# Refining a minibinder against a DUF3303 protein

The target is a DUF3303 domain-containing protein from a Chloroflexota bacterium, and the sequence shown may be one domain of it. Its binding site combines an exposed β-strand edge with a largely hydrophobic helical surface.

Target sequence: MLFHITHRHNWETCPLNSDDPAGQVGDMKAVVEGNDQVTVLGSWMDAPAHKGYMIIEADNAAAIMTLCMPLVALGEMEVVPVSEFGEISDAALAAISGQ

Starting minibinder, 88 residues: SLEELEKAIEELVEELKKKPYSLKEIFIKFVDIAIEHNITAIFKGKTVVLLDYENGIAYRFKFKGNSKKAKFLELVVEPLEEWLKRNQ

The predicted pose of the binder on its target:
Amino acid sequence: MLFHITHRHNWETCPLNSDDPAGQVGDMKAVVEGNDQVTVLGSWMDAPAHKGYMIIEADNAAAIMTLCMPLVALGEMEVVPVSEFGEISDAALAAISGQ
Amino acid sequence: SLEELEKAIEELVEELKKKPYSLKEIFIKFVDIAIEHNITAIFKGKTVVLLDYENGIAYRFKFKGNSKKAKFLELVVEPLEEWLKRNQ
Repeated sequence: MLFHITHRHNWETCPLNSDDPAGQVGDMKAVVEGNDQVTVLGSWMDAPAHKGYMIIEADNAAAIMTLCMPLVALGEMEVVPVSEFGEISDAALAAISGQ
Repeated sequence: SLEELEKAIEELVEELKKKPYSLKEIFIKFVDIAIEHNITAIFKGKTVVLLDYENGIAYRFKFKGNSKKAKFLELVVEPLEEWLKRNQ
């Protein structure tokens, strides 16, 4: 299953303003690397807005939680189930043909 | 369907009323609903919001406590358009 993840922090929770900036940046790098349960397909930052974006592949909520916990602690997180456009369009064409 | 989501929300509220939960448990419960019903989940401090764009409804869940023991306080249901006006 694919998910679009948005995360945001403010100037008070920014990793660079913390007591351990190198440690917090390291934690965030570990998130975007993914693990055996969650594949990170891409990650991007809107640094002026203190906002990050990820596309991930995971099978369950627990796997997402384990990966993303450091991001939730820094501010807010949005989790959106998504589908590839090709999957949506192929299903639509199949439905039309099956009429 | 809206009926299935409304039932899931009612069941979630009854479960949340039973005891405090950890942030991890809360995250899993809400993301499971987001997956099942194809809706958006937003986690911000002691508030979790479910956005149903298809039906135009926002479900805002408020908690009290800390990351180890968060107690459910209330659910506010409002039109998605009203939620968007305050949060955009």

Every effect described here comes from a model's assessment of a predicted interface, so neither structures nor outcomes are measured.

In the starting design, the binder's first strand pairs with target Met77 and Val79, while its second helix lies against the surface around target Ala61 and Met65. Each variant makes one replacement in the current lead, the best binder design so far.

## 1. p.Phe43His

Phe43, on the binder's first strand, forms a backbone hydrogen bond with target Met77. With histidine here, the design is far less likely to bind, by the model, and the starting design remains the current lead.

No reliable complex is predicted, so there are no new contacts to inspect. Histidine can make the same backbone bond, which suggests that the trouble lies in its smaller, more polar ring.

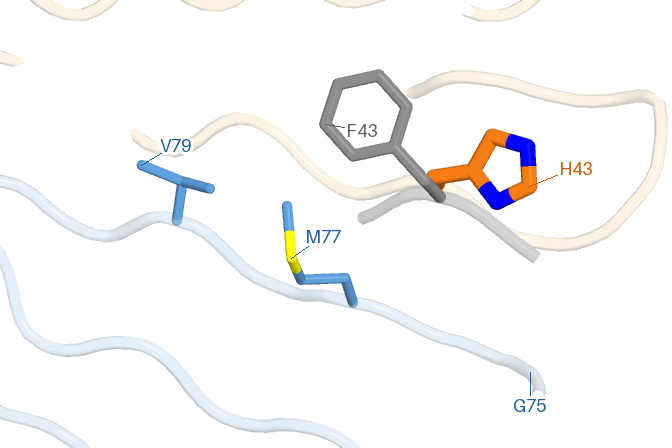
Binder replacement p.Phe43His near target Gly75, Met77 and Val79, with the old side chain gray, the new one orange and target residues blue. Throughout, dashed lines are the polar contacts of just the one model drawn; only those that persist from model to model count as bonds in the text.

## 2. p.Ile28Tyr

In the binder's second helix, Ile28 rests against target Ala61 and Ala62. The tyrosine variant ranks far worse and is dropped.

The model cannot place this binder with confidence. Alanines let a neighboring helix approach closely, and a long aromatic side chain probably fits that space poorly.

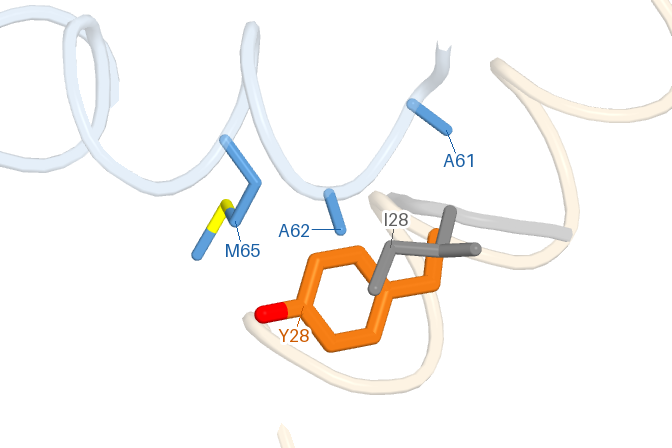
Binder replacement p.Ile28Tyr beside target Ala61, Ala62 and Met65.

## 3. p.Ala41Glu

Binder Ala41 pairs with target Val79 through a backbone hydrogen bond. Glutamate makes the design rank far worse, so alanine stays.

The predicted arrangement is uncertain. One plausible cause is the cost of bringing a charged group, which prefers water, close to the hydrophobic target Val79.

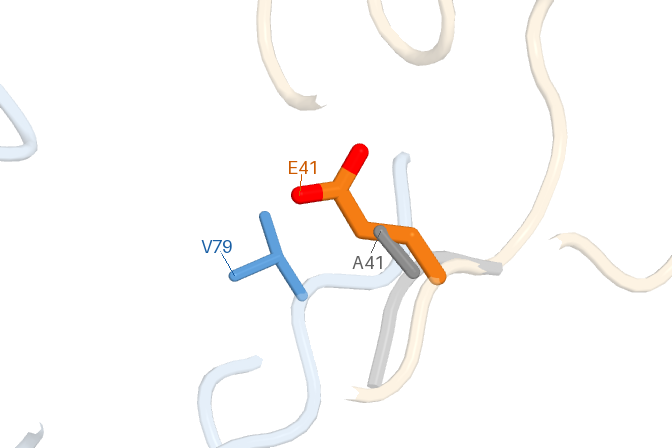
Binder replacement p.Ala41Glu opposite target Val79.

## 4. p.Lys44Arg

Lys44, on the binder's strand, lies against target Glu76 and forms a salt bridge with it. By the model, the arginine variant is less likely to bind, and it is set aside.

Arginine preserves both interactions but also comes close to target Arg8. Repulsion between these positive charges may explain the loss: even a conservative replacement can reach a new neighbor.

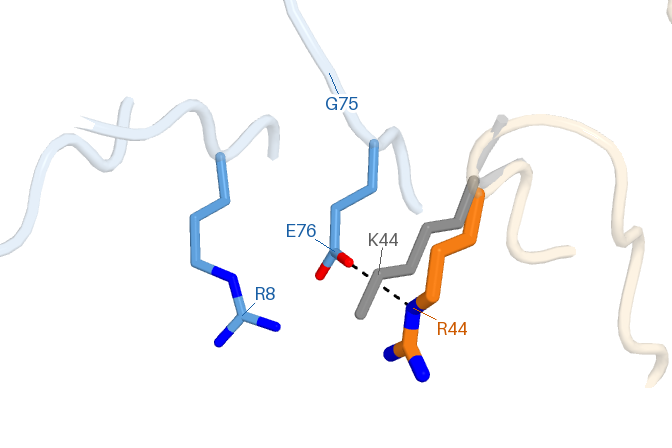
Binder replacement p.Lys44Arg with target Arg8, Gly75 and Glu76.

## 5. p.Ala34Trp

Ala34, in the binder's second helix, only grazes target Pro81. Tryptophan here ranks far worse, leaving the current lead unchanged.

The prediction yields no dependable binding geometry. Light contact does not necessarily mean spare room, and the bulky indole may crowd the target or the binder's own fold.

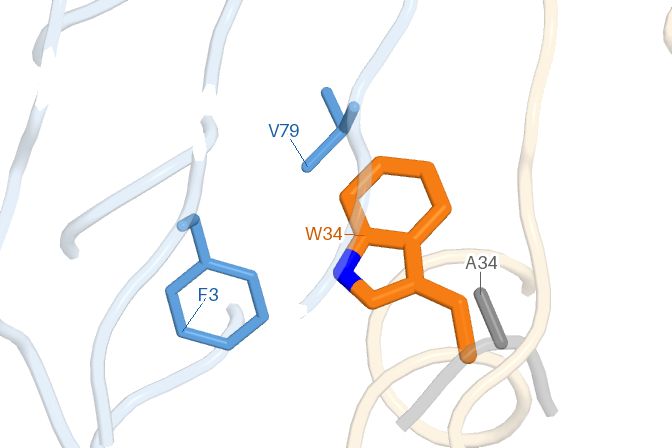
Binder replacement p.Ala34Trp near target Phe3 and Val79.

## 6. p.Lys44Ile

This replacement removes the charge with which binder Lys44 pairs with target Glu76. The variant ranks about the same, and lysine is retained.

Isoleucine still touches target Glu76 but cannot form a salt bridge. That bridge therefore seems to contribute little, as is common for charge pairs exposed to water.

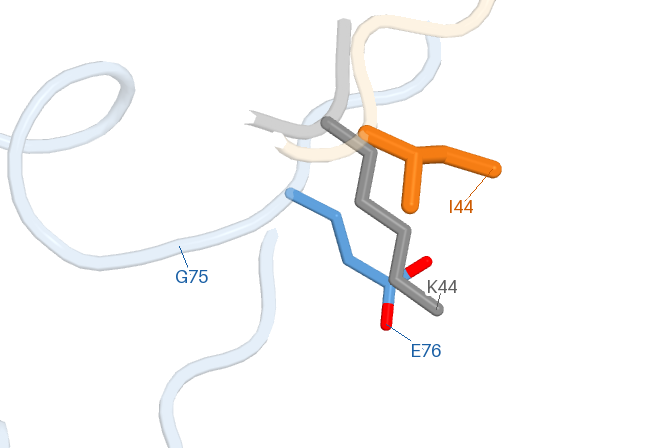
Binder replacement p.Lys44Ile beside target Gly75 and Glu76.

## 7. p.Ala41Val

Valine adds a branched side chain at binder Ala41, the backbone partner of target Val79. The model finds binding about as likely as before, so the current lead stands.

The backbone bond survives, although binder Val31 loses contact with target Val79. Valine is uncharged and well suited to strands, which may be why it is tolerated where glutamate is not.

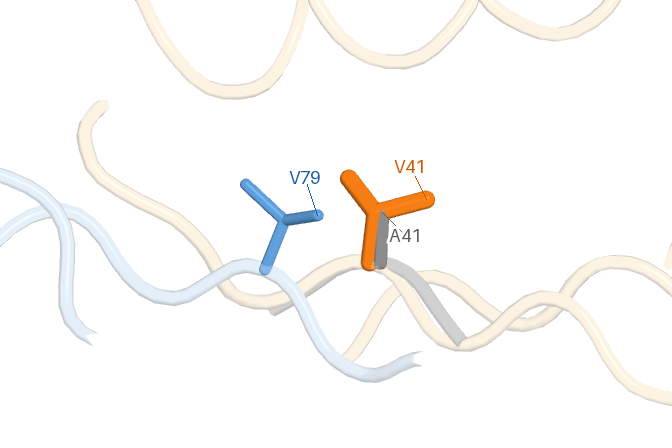
Binder replacement p.Ala41Val opposite target Val79.

## 8. p.Ala34Tyr

Tyrosine takes the place of binder Ala34, which makes only faint contact with target Pro81. The design ranks far worse and is discarded.

As with tryptophan, no trustworthy complex emerges. Similar results from two large rings suggest that space at this position is limited.

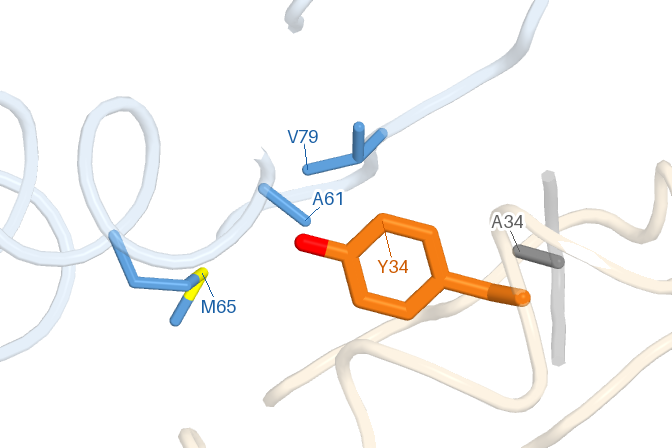
Binder replacement p.Ala34Tyr with target Ala61, Met65 and Val79.

## 9. p.Asp32Trp

Asp32, on the binder's second helix, just brushes target Ala61. With tryptophan, the model rates binding as less likely, and aspartate stays.

The new ring lies against target Asn60 and Ala61. Binder Ile28 gains contact with target Met65, while binder Val31 loses target Val79. The ring may shift the helix unfavorably, though the contacts alone do not settle the cause.

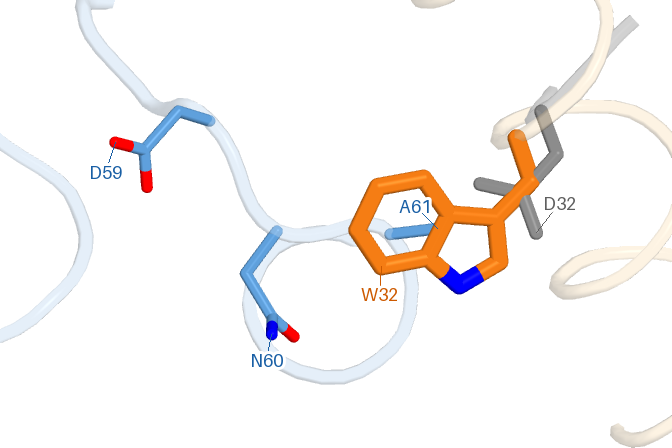
Binder replacement p.Asp32Trp near target Asp59, Asn60 and Ala61.

## 10. p.Phe27Val

From the binder's second helix, Phe27 reaches target Ile64, Met65 and Val72, along with Met77 and Val79 on the target strand. The valine variant ranks far better and becomes the current lead.

Val27 sits against target Met65, Met69 and Val72. Elsewhere, binder Ile28 now meets target Met65, binder Asp32 settles against target Ala61, and binder Phe43 packs against target Met77. A reasonable inference is that phenylalanine, wedged toward the target strand, keeps its neighbors from seating well. A residue with extensive contacts can still be worth replacing.

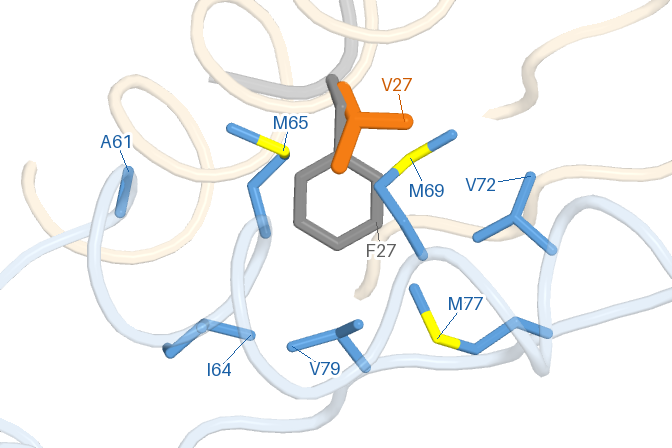
Binder replacement p.Phe27Val among target Ile64, Met65, Met69, Val72, Met77 and Val79.

## 11. p.Val27Tyr

Binder Val27, touching target Met65, Met69 and Val72, is now replaced with tyrosine. This design is more likely to bind, by the model, and Tyr27 is carried forward in the current lead.

Tyrosine keeps valine's partners instead of reaching toward the target strand as phenylalanine does. Binder Lys24 leaves target Met65 and hydrogen-bonds to target Thr66, and binder Val31 gains target Met65. Binder Leu23, meanwhile, loses target Met69 and Val72.

Ring size alone therefore cannot explain phenylalanine's lower rank. Tyrosine's hydroxyl may favor a more exposed position, where the ring covers the flexible methionines better than valine can.

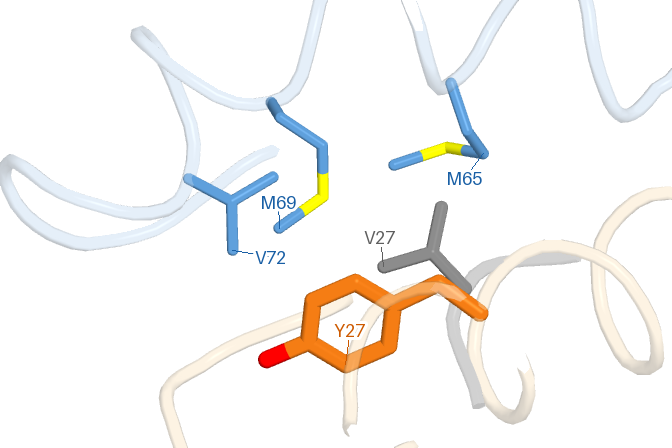
Binder replacement p.Val27Tyr against target Met65, Met69 and Val72.

## 12. p.Lys24Leu

In the current lead, Lys24 of the binder's second helix hydrogen-bonds to target Thr66 and touches target Met69. Leucine leaves the ranking essentially unchanged and is not adopted.

Leu24 contacts target Met65 and Met69, while binder Phe43 trades its packing against target Met77 for Met65. Hydrophobic contact may compensate for the missing hydrogen bond, or that bond may simply matter little.

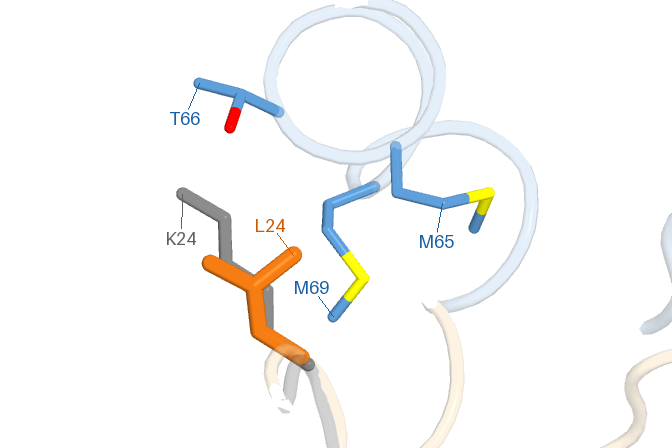
Binder replacement p.Lys24Leu beside target Met65, Thr66 and Met69.

## 13. p.Ala34Ser

Serine adds a hydroxyl to binder Ala34, which scarcely reaches target Pro81. Predicted binding is about equally likely, and the current lead keeps alanine.

Ser34 makes only glancing contact with target Met1, Phe3, Val79 and Pro81. Taken with the tryptophan and tyrosine variants, this suggests that small size matters more here than polarity.

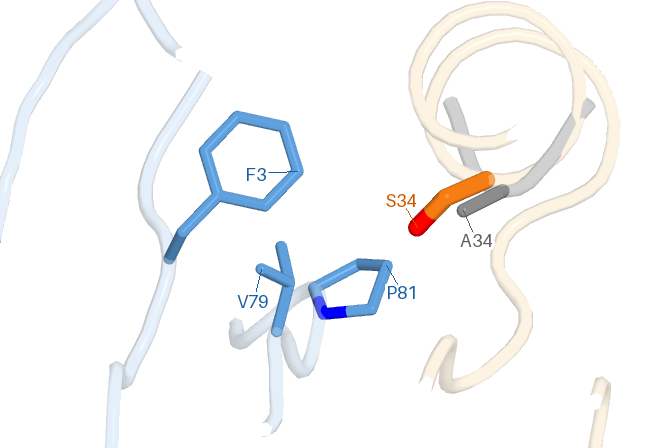
Binder replacement p.Ala34Ser near target Phe3, Val79 and Pro81.

## 14. p.Tyr27His

Binder Tyr27 covers target Met65, Met69 and Val72. Histidine in its place ranks worse, so tyrosine remains.

His27 retains only target Met65, and binder Phe43 also loses target Val72. The more polar imidazole appears less suited to this hydrophobic patch, which both valine and tyrosine manage to span.

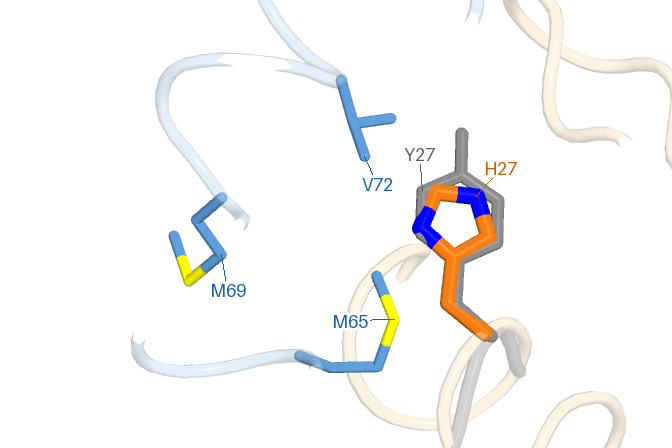
Binder replacement p.Tyr27His with target Met65, Met69 and Val72.

## 15. p.Ile42Gln

On the binder's strand, Ile42 lies across target Glu76 and Glu78. The glutamine variant ranks about level with the current lead, which is kept.

Gln42 touches target Glu78 and forms a hydrogen bond with it, but no longer rests on target Glu76. Binder Phe43 also loses target Val72. The polar bond may roughly offset the lost packing.

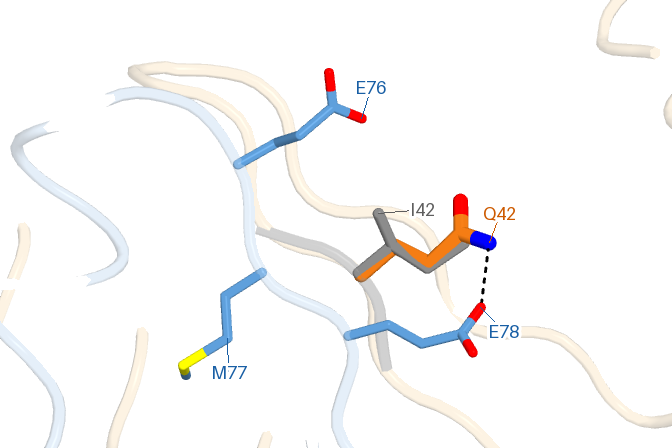
Binder replacement p.Ile42Gln alongside target Glu76, Met77 and Glu78.

## 16. p.Ile28Leu

Binder Ile28 now contacts target Ala61, Ala62 and Met65. Its isomer leucine makes the design far less likely to bind, by the model, and is rejected.

Leu28 touches the same residues, but binder Lys24 loses its hydrogen bond and contact with target Thr66, and binder Ile35 gains target Asn60. The lost bond is an unlikely explanation, since p.Lys24Leu gives it up without penalty. Isoleucine's branching near the backbone may set how the helix sits, although the contacts do not account for so large a drop.

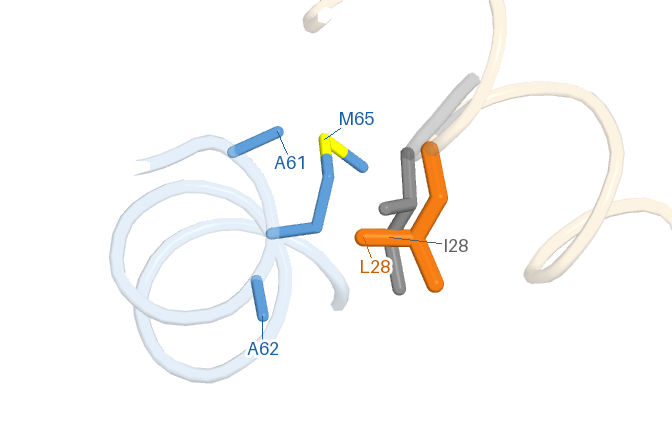
Binder replacement p.Ile28Leu against target Ala61, Ala62 and Met65.

## 17. p.Phe43Trp

Besides its backbone bond to target Met77, binder Phe43 now nestles among target Val72, Met77 and Val79. Tryptophan ranks far worse, and phenylalanine is retained.

Trp43 keeps the backbone bond and its contacts with target Met77 and Val79, but exchanges target Val72 for Met65. Binder Ile42 also loses target Glu76. The larger ring probably strains the fit between helix and strand. Together with histidine's result, this points to a need for both phenylalanine's size and its nonpolar character.

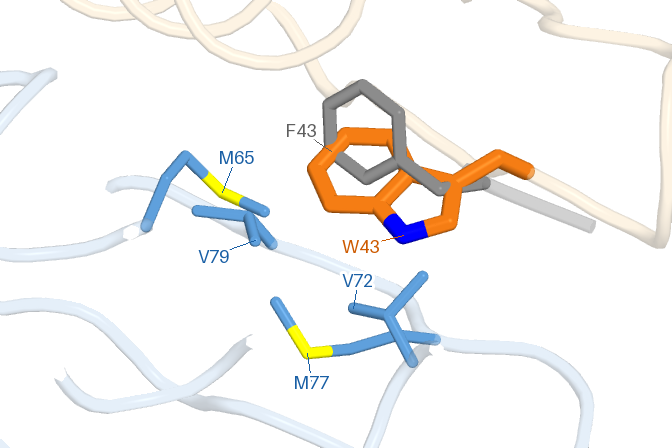
Binder replacement p.Phe43Trp among target Met65, Val72, Met77 and Val79.

## The resulting design

The best design overall is variant 11, which ranks far better than the start. Its only net change is p.Phe27Tyr, reached by way of valine, and its interface is predicted with confidence.

Final sequence: SLEELEKAIEELVEELKKKPYSLKEIYIKFVDIAIEHNITAIFKGKTVVLLDYENGIAYRFKFKGNSKKAKFLELVVEPLEEWLKRNQ

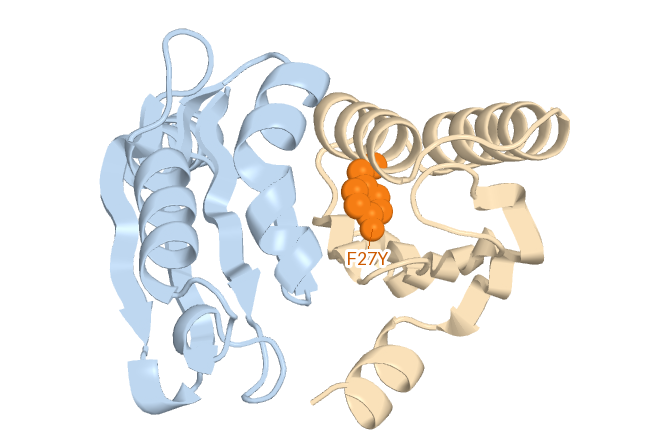
The final complex, with the target pale blue, the binder pale orange and the side chain from p.Phe27Tyr as orange spheres.

## What this target wants from a binder

The predictions favor a strand that pairs with the target's exposed edge, joined to a helix that covers the adjacent hydrophobic surface. On the strand, binder positions 41 and 43 make backbone bonds to target Val79 and Met77. Position 41 accepts small, uncharged alanine or valine, while 43 favors phenylalanine. Binder positions 42 and 44, facing the target's glutamates, tolerate both polar and nonpolar side chains.

On the helix, binder position 27 does best with tyrosine spread over target Met65, Met69 and Val72. Position 28 favors isoleucine against the target's alanines, 34 a small residue, and 24 either lysine or leucine. Binder Val31, Ile35 and Thr40 also line the interface but are untested.

The predictions argue against large rings at binder positions 28, 32 and 34, leucine at 28, glutamate at 41, histidine or tryptophan at 43, and arginine at 44 near target Arg8. At 27, both phenylalanine and histidine fall short of tyrosine. Overall, they favor closely fitting hydrophobic shapes over added bulk or any single side-chain hydrogen bond or salt bridge.